Client: What is the most distinctive residue at this site?

Consultant: A phenylalanine on one of the target's helices, surrounded by binder side chains. The target is a calponin-homology domain of fimbrin from Schizosaccharomyces pombe. All the structures and binding effects we discuss are computed, and none is measured.

Client: The target sequence is EEERREFIKHINSVLAGDPDVGSRVPINTETFEFFDQCKDGLILSKLINDSVPDTIDERVLNKQRNNKPLDNFKCIENNNVVINSAKAMGGISITNIGAGDILEGREHLILGLVWQIIRRGL

The starting binder, a nanobody, is QVQLAESGGGLVQPGGSLRLSCSASGGIDGFQLTGWYRQAPGKQRELVASIYTGYRVLTNYADSVKGRFTISRDNVEKRVYLEMNNLKPEDTAVYYCNAFRGTDTYWGQGTQVTVSS

Here is the predicted structure of the unmutated complex.
């Protein structure tokens, strides 16, 4: 619970002003909206690139236009990029979370991944 | 190689109904995310509906078809269905079944749906 708030505060700080997701920050730290925000894979992709610059070529990501949320196919494509990139980073154990878990908003799995990404960047 | 096969397209009057079906060689039950795209002449392919079946079942619909179209998955028949009701001329398009597994995307050949009086 406190770890969730701490992670969201970190994400809000590092993604402020981002051209693709900056309008979605700050994410409310007192609700569970963070997990809905993660579904399209863009928040997590940007977090990976903040922790280890240039890990993900952002041109391969499906990006939201201002008026439309991404459909589930585009979301899962982005989430596969997240999972595959995290596996390639080293120092991250991707043993029990897949792209579908991110799409489903599975809270404990997403938090575990977020923690590992943040730690890798320290 | 996985092959997707669509059926159920045809010509129908405005206000009518059609049911599209999609199957996969080797079975559709190995795909967590399946759905339907459509493409009208001169337009880009657009999502119509998708169904994700993992720990939860999640559906997704284009705004233009909400309330009129229903996507479903039949685990006994091993098919994905698109029930299309109250069809309009703007629904005229080639409809493609689409499935996603791992990092791979698979497409059917398409089935024509034509809504005209």
């Amino acid at each position: 619970e406190e770890e969730r708030r701490e992670f969201i505060k970190h994400i809000n700080s590092v993604l402020a002003g981002d051209p693709d997701v900056g309008s979605r920050v700050p994410i409310n730290t007192e609700t569970f909206e963070f997990f809905d925000q993660c579904k399209d894979g863009l928040i997590l992709s940007k977090l990976i690139n903040d922790s280890v610059p240039d890990t993900i070529d952002e041109r391969v990501l499906n990006k939201q236009r201002n008026n439309k949320p991404l459909d589930n196919f585009k979301c899962i494509e982005n989430n596969n990029v997240v999972i595959n990139s995290a596996k390639a980073m080293g120092g991250i154990s991707i043993t029990n979370i897949g792209a579908g878990d991110i799409l489903e908003g599975r809270e404990h799995l997403i938090l575990g991944l977020v923690w590992q990404i943040i730690r890798r960047g320290l | 190689q996985v092959q997707l096969a669509e059926s159920g397209g045809g010509l129908v009057q405005p206000g009518g109904s059609l049911r599209l079906s999609c199957s996969a060689s080797g079975g559709i039950d190995g795909f967590q995310l399946t759905g339907w795209y459509r493409q009208a002449p001169g337009k880009q392919r657009e999502l119509v509906a998708s169904i994700y079946t993992g720990y939860r079942v999640l559906t997704n619909y284009a705004d233009s078809v909400k309330g009129r179209f229903t996507i479903s998955r039949d685990n006994v028949e091993k098919r994905v269905y698109l029930e299309m009701n109250n069809l309009k001329p703007e629904d005229t398009a080639v409809y493609y079944c689409n499935a996603f597994r791992g990092t791979d995307t698979y497409w059917g050949q398409g089935t024509q749906v034509t809504v005209s009086s």

How do they meet, numbering each chain sequentially?

Consultant: That phenylalanine, the target's Phe73, is modelled against the binder's Leu33, Tyr37, Leu47, Ser50, Asn98 and Phe100. The binder's CDR2 loop lies by the target's Leu103 and Glu104, and CDR3 reaches its Asn80. Substitutions are always in the binder, and the residues they touch are the target's. Each mutant is made from, and compared with, the best design so far, which we call the template.

Client: In CDR3, Phe100 rests on Phe73, Ile76, Glu77 and Asn80. Does Phe100→Arg weaken binding?

Consultant: No, it is predicted to strengthen it, and this mutant becomes the template. Arg100 gives up Ile76 and Asn80 but stays on Phe73 and forms a salt bridge with Glu77. Its flexible stem and charged tip probably suit an aromatic ring with an acid beside it. Elsewhere, the binder's Ser50 and Leu58 backbone gain hydrogen bonds to Asn72, while its Arg56 comes near the like-charged Lys39.

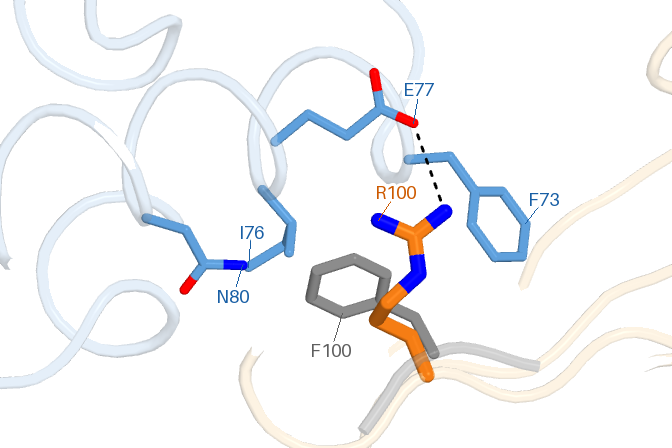
Phe100→Arg beside Phe73, Ile76, Glu77 and Asn80, with the old side chain gray, the new one orange and target residues blue. In every panel, a dashed line is a polar contact in that particular model; the text counts only contacts that most of the models share.

Client: Leu33, in CDR1, sits against Asn72, Phe73 and Ile76. If I order Leu33→Lys, should I expect better or worse binding?

Consultant: Much worse, by prediction. No reliable bound arrangement emerges, so there are no new contacts to read. Lysine would put a charge against a largely nonpolar patch, which is probably costly.

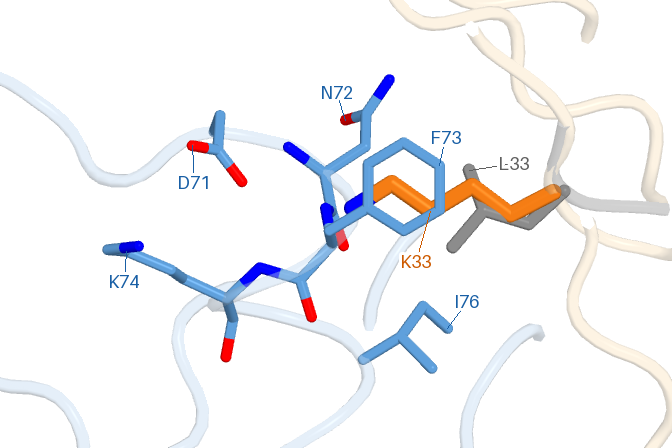
Leu33→Lys on the template's pose, near Asn72, Phe73 and Ile76.

Client: Tyr52, in CDR2, touches Gly100, Leu103 and Glu104, and hydrogen-bonds to that glutamate. I claim Tyr52→Trp binds about as well as the template. True or false?

Consultant: False; it is predicted to bind better, and Trp52 is carried forward. It keeps those contacts, hydrogen bond included, and also reaches Ile76. The larger ring seems to span the two target helices while still offering a hydrogen-bond donor.

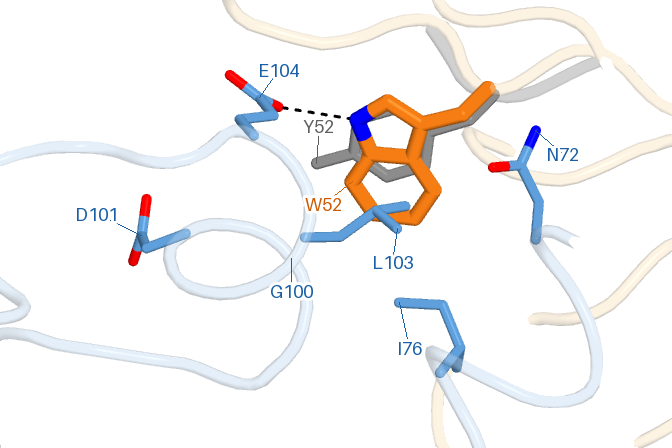
Tyr52→Trp with Ile76, Gly100, Leu103 and Glu104.

Client: How does Leu33→Thr, at the contact with Asn72, Phe73 and Ile76, alter recognition?

Consultant: Predicted recognition worsens sharply, and the binder finds no convincing placement. Threonine is shorter and more polar, so it may leave the patch poorly covered.

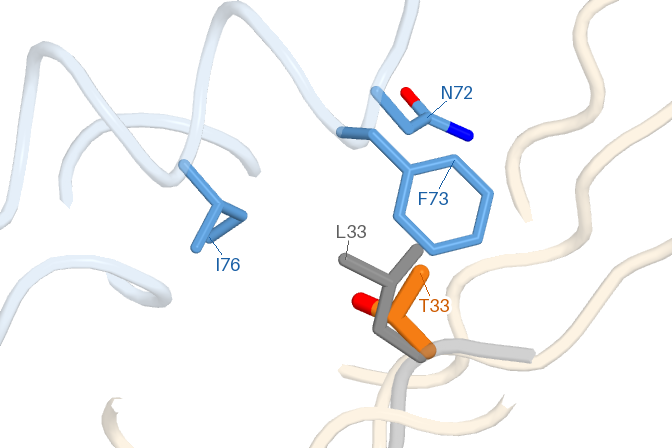
Leu33→Thr on the template's pose, near Asn72, Phe73 and Ile76.

Client: Take Leu33→Phe, on that same patch, with Arg56→Asn. Arg56 lies against Glu104, hydrogen-bonds with it and is near Lys39. Does the pair raise binding?

Consultant: It doesn't; computed binding falls steeply, with no trustworthy complex. The ring may crowd Phe73, or asparagine may serve Glu104 poorly. I can't separate the two.

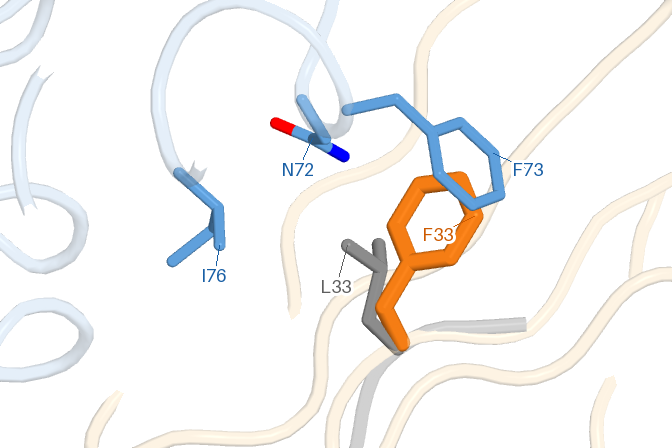
Leu33→Phe on the template's pose, near Asn72, Phe73 and Ile76.

Client: Trp52 covers Ile76, Gly100, Leu103 and Glu104. Does Trp52→Leu weaken binding?

Consultant: Yes, greatly, according to a prediction that cannot settle on a bound structure. Leucine lacks both the broad ring and the donor for Glu104 that tyrosine and tryptophan share, so being hydrophobic is apparently not enough here.

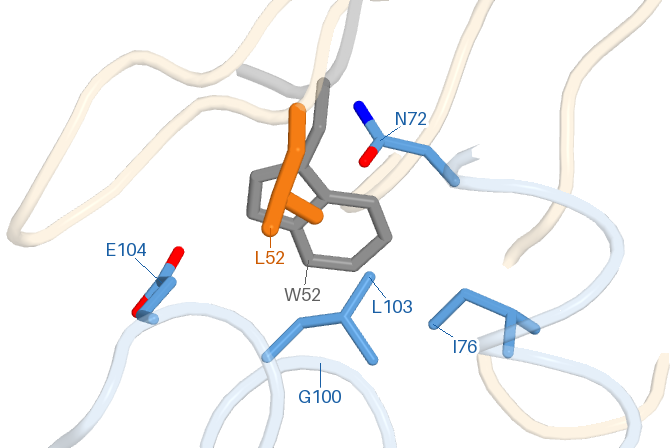
Trp52→Leu with Ile76, Gly100, Leu103 and Glu104.

Client: I'm considering Leu33→Ile with Thr103→Phe. Leu33 is on the Phe73 patch, and the binder's Thr103, in CDR3, touches Asn80. Better or worse than the template?

Consultant: Expected binding is far worse, and the docking is uncertain. Isoleucine branches closer to the backbone than leucine and may fit differently, while phenylalanine may be too bulky beside Asn80. Either could be responsible.

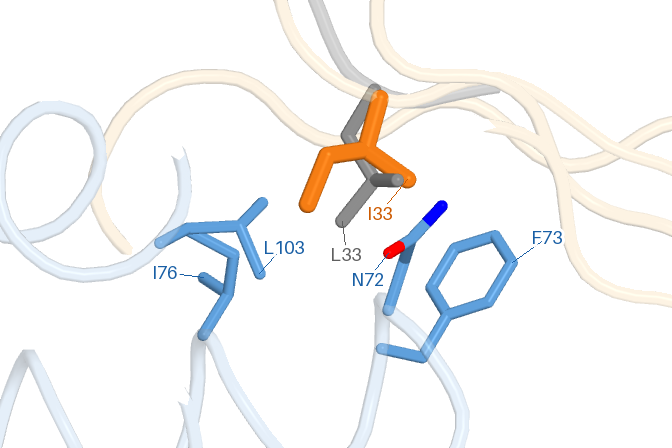
Leu33→Ile on the template's pose, near Asn72, Phe73, Ile76 and Leu103.

Client: Tyr55, in CDR2, hydrogen-bonds to Glu104 through its backbone, and Gly102, in CDR3, only grazes Asn80. Tyr55→Ser with Gly102→Leu binds about like the template: true or false?

Consultant: False; the mutant is predicted to bind far worse and has no dependable pose. Serine could still make a backbone bond, so the contacts don't explain this. Losing the glycine might distort CDR3, but that substitution isn't isolated.

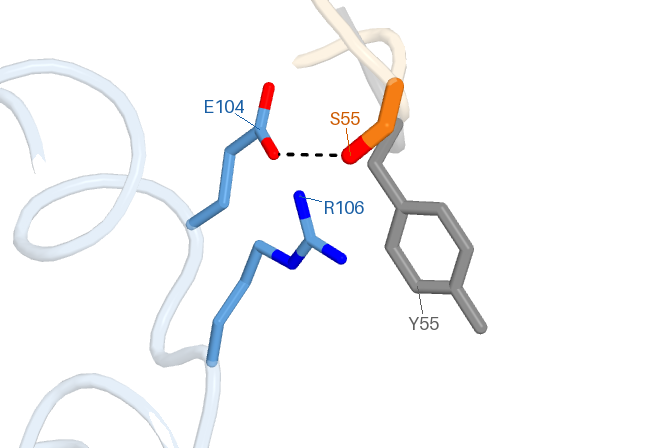
Tyr55→Ser with Glu104 and Arg106.

Client: In CDR2, Gly54 just brushes Glu104, and Thr59 hardly meets Asn72. How does Gly54→Ala with Thr59→Asn change recognition?

Consultant: It deteriorates badly in the model, leaving no clear binding mode. Such faint contacts can't account for that. Glycine allows backbone angles that other residues resist, so loop shape is one possibility.

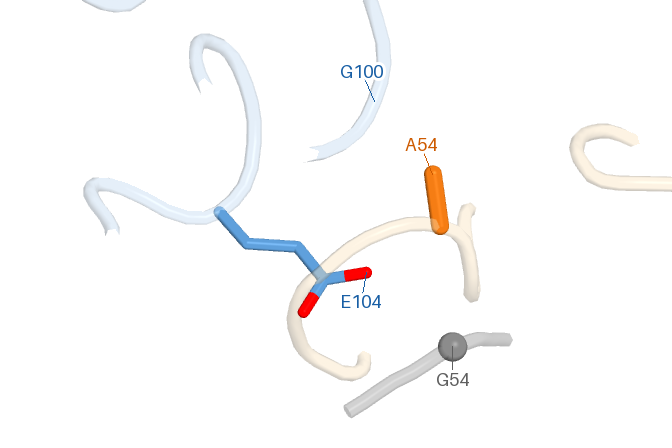
Gly54→Ala on the template's pose, near Gly100 and Glu104.

Client: Ser50, in CDR2, hydrogen-bonds to Asn72 and touches Phe73. Does Ser50→Leu raise binding?

Consultant: No, it lowers predicted binding severely, and no credible complex forms. Leucine removes the hydroxyl and adds bulk where there is probably room only for a small residue.

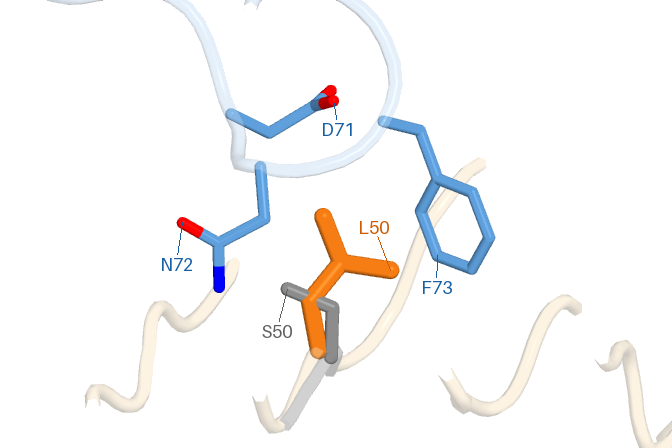
Ser50→Leu on the template's pose, near Asp71, Asn72 and Phe73.

Client: Thr34, in CDR1, skims Phe73. Leu58, in CDR2, leans on Leu103 and bonds to Asn72 through its backbone. Does Thr34→Trp with Leu58→Glu weaken binding?

Consultant: Yes, the predicted loss is large, and the binder's position is unresolved. Glutamate would set a negative charge against Leu103 and near Glu104, though the big tryptophan could equally disturb the binder's own packing.

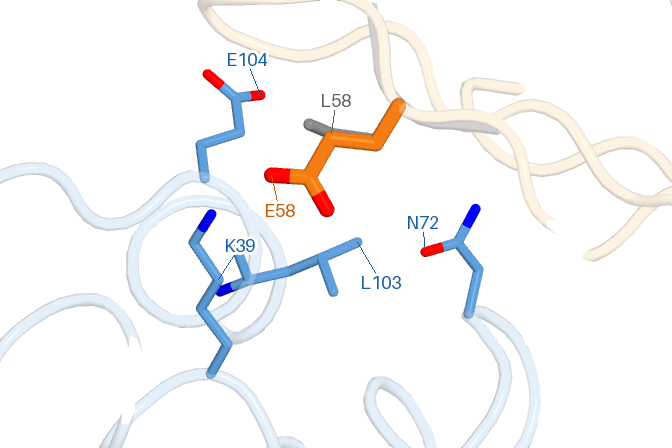
Leu58→Glu on the template's pose, near Lys39, Asn72, Leu103 and Glu104.

Client: What about ordering Leu33→Glu, where the leucine meets Asn72, Phe73 and Ile76? Better or worse?

Consultant: Far worse in the prediction, again without a believable pose. Both charges and a small polar residue now fare badly as single substitutions, which suggests this spot needs nonpolar packing.

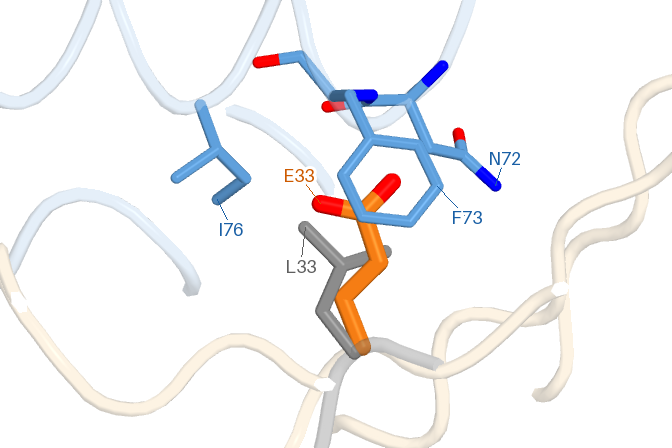
Leu33→Glu on the template's pose, near Asn72, Phe73 and Ile76.

Client: Leu33→Ile with Leu58→Asp changes the leucines on Phe73 and Leu103, respectively. I claim binding stays about equal. True?

Consultant: False; modelled binding is much poorer, with no stable placement. Aspartate is an unlikely partner for Leu103. Isoleucine appears in another unfavorable pair too, but never alone, so its share is unknown.

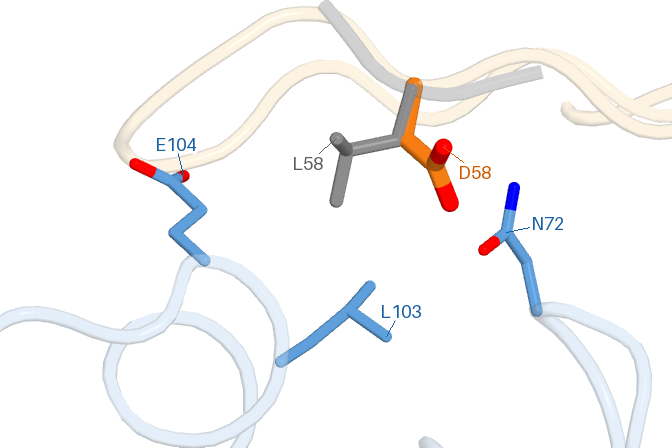
Leu58→Asp on the template's pose, near Asn72, Leu103 and Glu104.

Client: How is recognition affected by Ser50→Leu, Gly54→Asn and Leu58→Trp together? The serine touches Asn72 and Phe73, the glycine grazes Glu104, and the leucine meets Asn72 and Leu103.

Consultant: It is predicted to worsen drastically, and the complex is poorly defined. Ser50→Leu does that by itself, so we learn little about the other two.

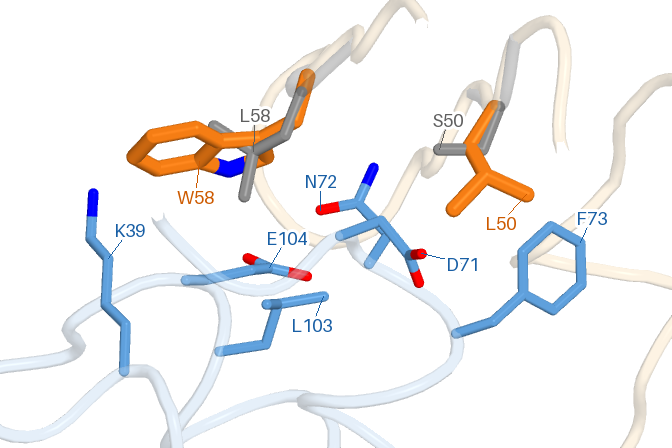
Leu58→Trp and Ser50→Leu on the template's pose, near Asn72, Phe73, Leu103 and Glu104.

Client: Tyr55 has its backbone bond to Glu104, and Asn98, in CDR3, touches Phe73. Does Tyr55→Arg with Asn98→Gln raise binding?

Consultant: It does in the prediction, and both enter the template. Arg55 keeps the backbone bond, adds a salt bridge to Glu104 and lies against Arg106 despite their like charges. Gln98 stays on Phe73. The binder's Arg100 now also packs against Glu77, while its Arg56 loses a backbone bond to Glu104. The new salt bridge is a plausible cause, but neither substitution appears alone.

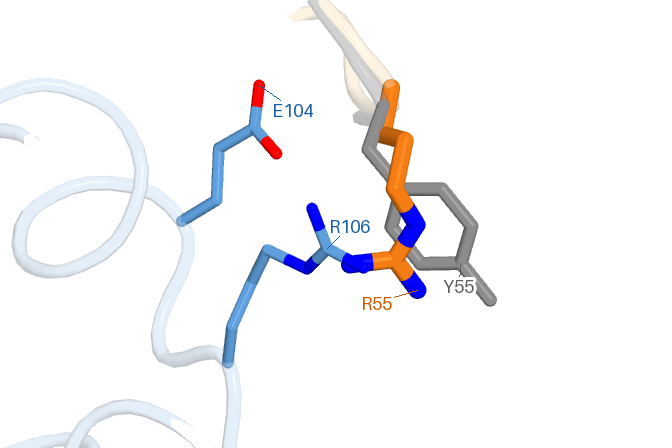
Tyr55→Arg with Glu104 and Arg106.

Client: Leu58 still rests on Leu103, with its backbone bonded to Asn72. Does Leu58→Pro weaken binding?

Consultant: Yes, heavily, in a model that yields no secure pose. Proline has no backbone NH and restricts the chain's shape, so it probably disrupts the Asn72 bond as well as the packing on Leu103.

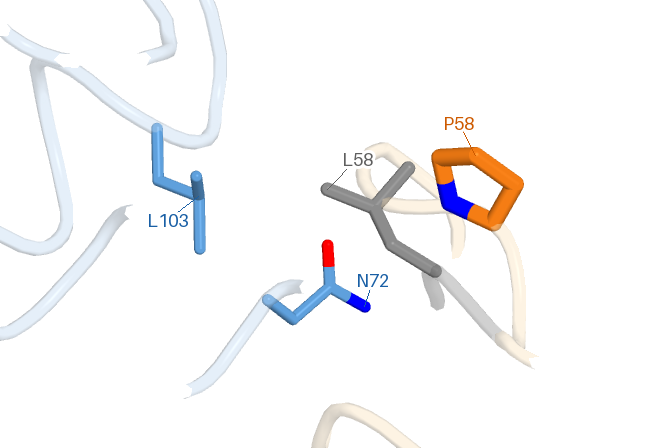
Leu58→Pro with Asn72 and Leu103.

Client: Suppose I order Thr34→Gln, Gly54→Leu and Arg55→Lys together. The first two residues lightly touch Phe73 and Glu104, respectively, and Arg55 engages Glu104 and Arg106. Better or worse?

Consultant: Computed binding is far worse, with no reliable docking. Lysine keeps the charge, so the contacts offer no clear cause. Every mutant replacing the binder's Gly54 fares badly, but each carries other substitutions too.

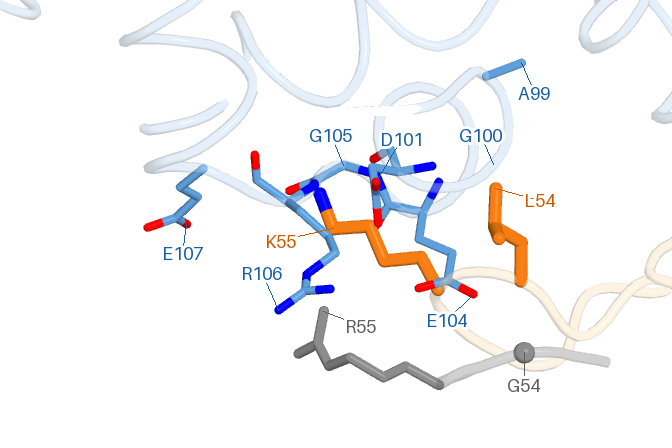
Arg55→Lys and Gly54→Leu on the template's pose, near Gly100, Glu104 and Arg106.

Client: In CDR3, Gln98 touches Phe73, Arg100 touches Phe73 and pairs with Glu77, and the binder's Asp104 has no steady contact. Gln98→Asn, Arg100→Met and Asp104→Thr together leave binding about equal: true or false?

Consultant: False; predicted binding improves, and this becomes the template. Met100 loses the salt bridge but packs against Phe73 and Ile76. Asn98 stays on Phe73, Thr104 makes no lasting contact, and the binder's Gly102 regains a backbone bond to Asn80. Methionine and arginine are both long and flexible, which may matter more than charge here, though no one substitution can take the credit.

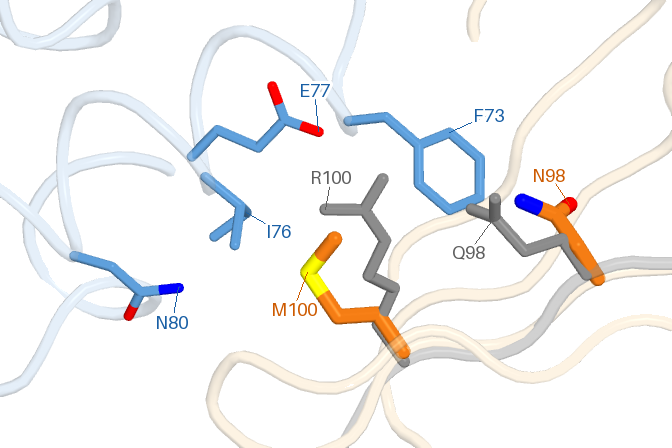
Arg100→Met and Gln98→Asn with Phe73, Ile76, Glu77 and Asn80.

Client: Ser50 bonds to Asn72 and touches Phe73. Arg55 now lies against Arg106 and keeps its backbone bond to Glu104, without the salt bridge. How does Ser50→Ala with Arg55→Lys alter recognition?

Consultant: Predicted recognition worsens, though the complex holds, and the template stays. Ala50 still touches Phe73 but cannot bond to Asn72. Lys55 keeps the backbone bond and remains near the charge of Arg106 without packing against it. Either loss could explain the drop.

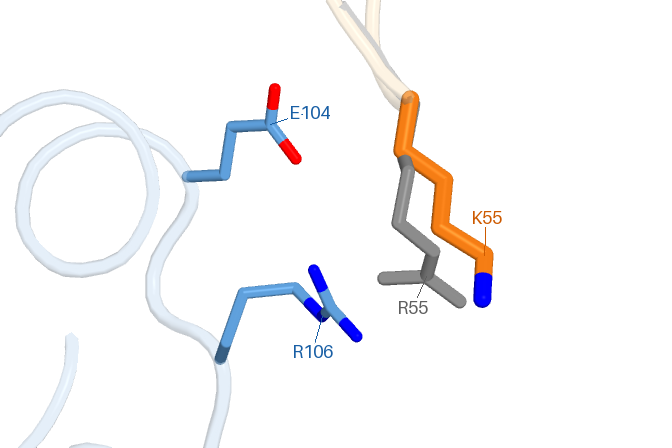
Arg55→Lys with Glu104 and Arg106.

Client: Which design is best overall?

Consultant: The current template, which carries Tyr52→Trp, Tyr55→Arg, Phe100→Met and Asp104→Thr, with position 98 back at asparagine. It is predicted to bind far better than the starting nanobody, through a confidently modelled interface.

Its sequence is QVQLAESGGGLVQPGGSLRLSCSASGGIDGFQLTGWYRQAPGKQRELVASIWTGRRVLTNYADSVKGRFTISRDNVEKRVYLEMNNLKPEDTAVYYCNAMRGTTTYWGQGTQVTVSS

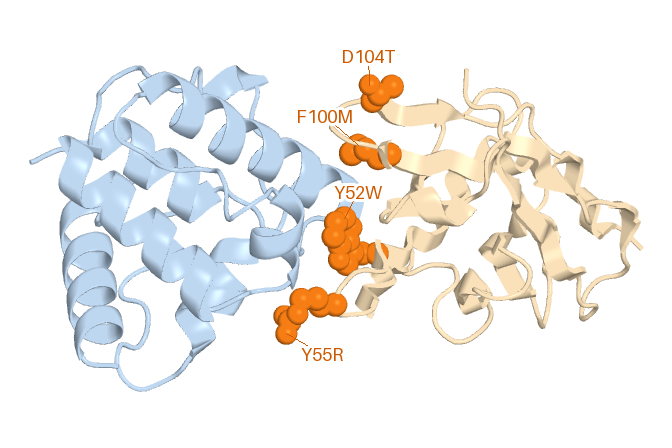
The final complex, with the target pale blue, the binder pale orange and side chains that differ from the start as orange spheres.

Client: So what does this target want from a binder?

Consultant: The predictions favor close packing around the target's Phe73 and Ile76. On the binder, that means leucine at 33 and a long, flexible side chain at 100, supported by Tyr37, Leu47 and Asn98. Position 52 favors a broad aromatic that can hydrogen-bond to the target's Glu104, with tryptophan ahead of tyrosine, and leucine at 58 covers the target's Leu103.

Around that core, they favor a small hydroxyl at binder position 50, which joins Asn60 and the Leu58 backbone in bonding to the target's Asn72. The best design also sets its Arg55 and Arg56 by the target's Glu104, and its Asp63 forms a salt bridge with the target's Lys68.

In the binder, the predictions argue against charged or small polar residues at 33, leucine at 50 or 52, and proline at 58. Acids at 58 and replacements for Gly54 or Gly102 also look risky, although that evidence comes only from combined substitutions.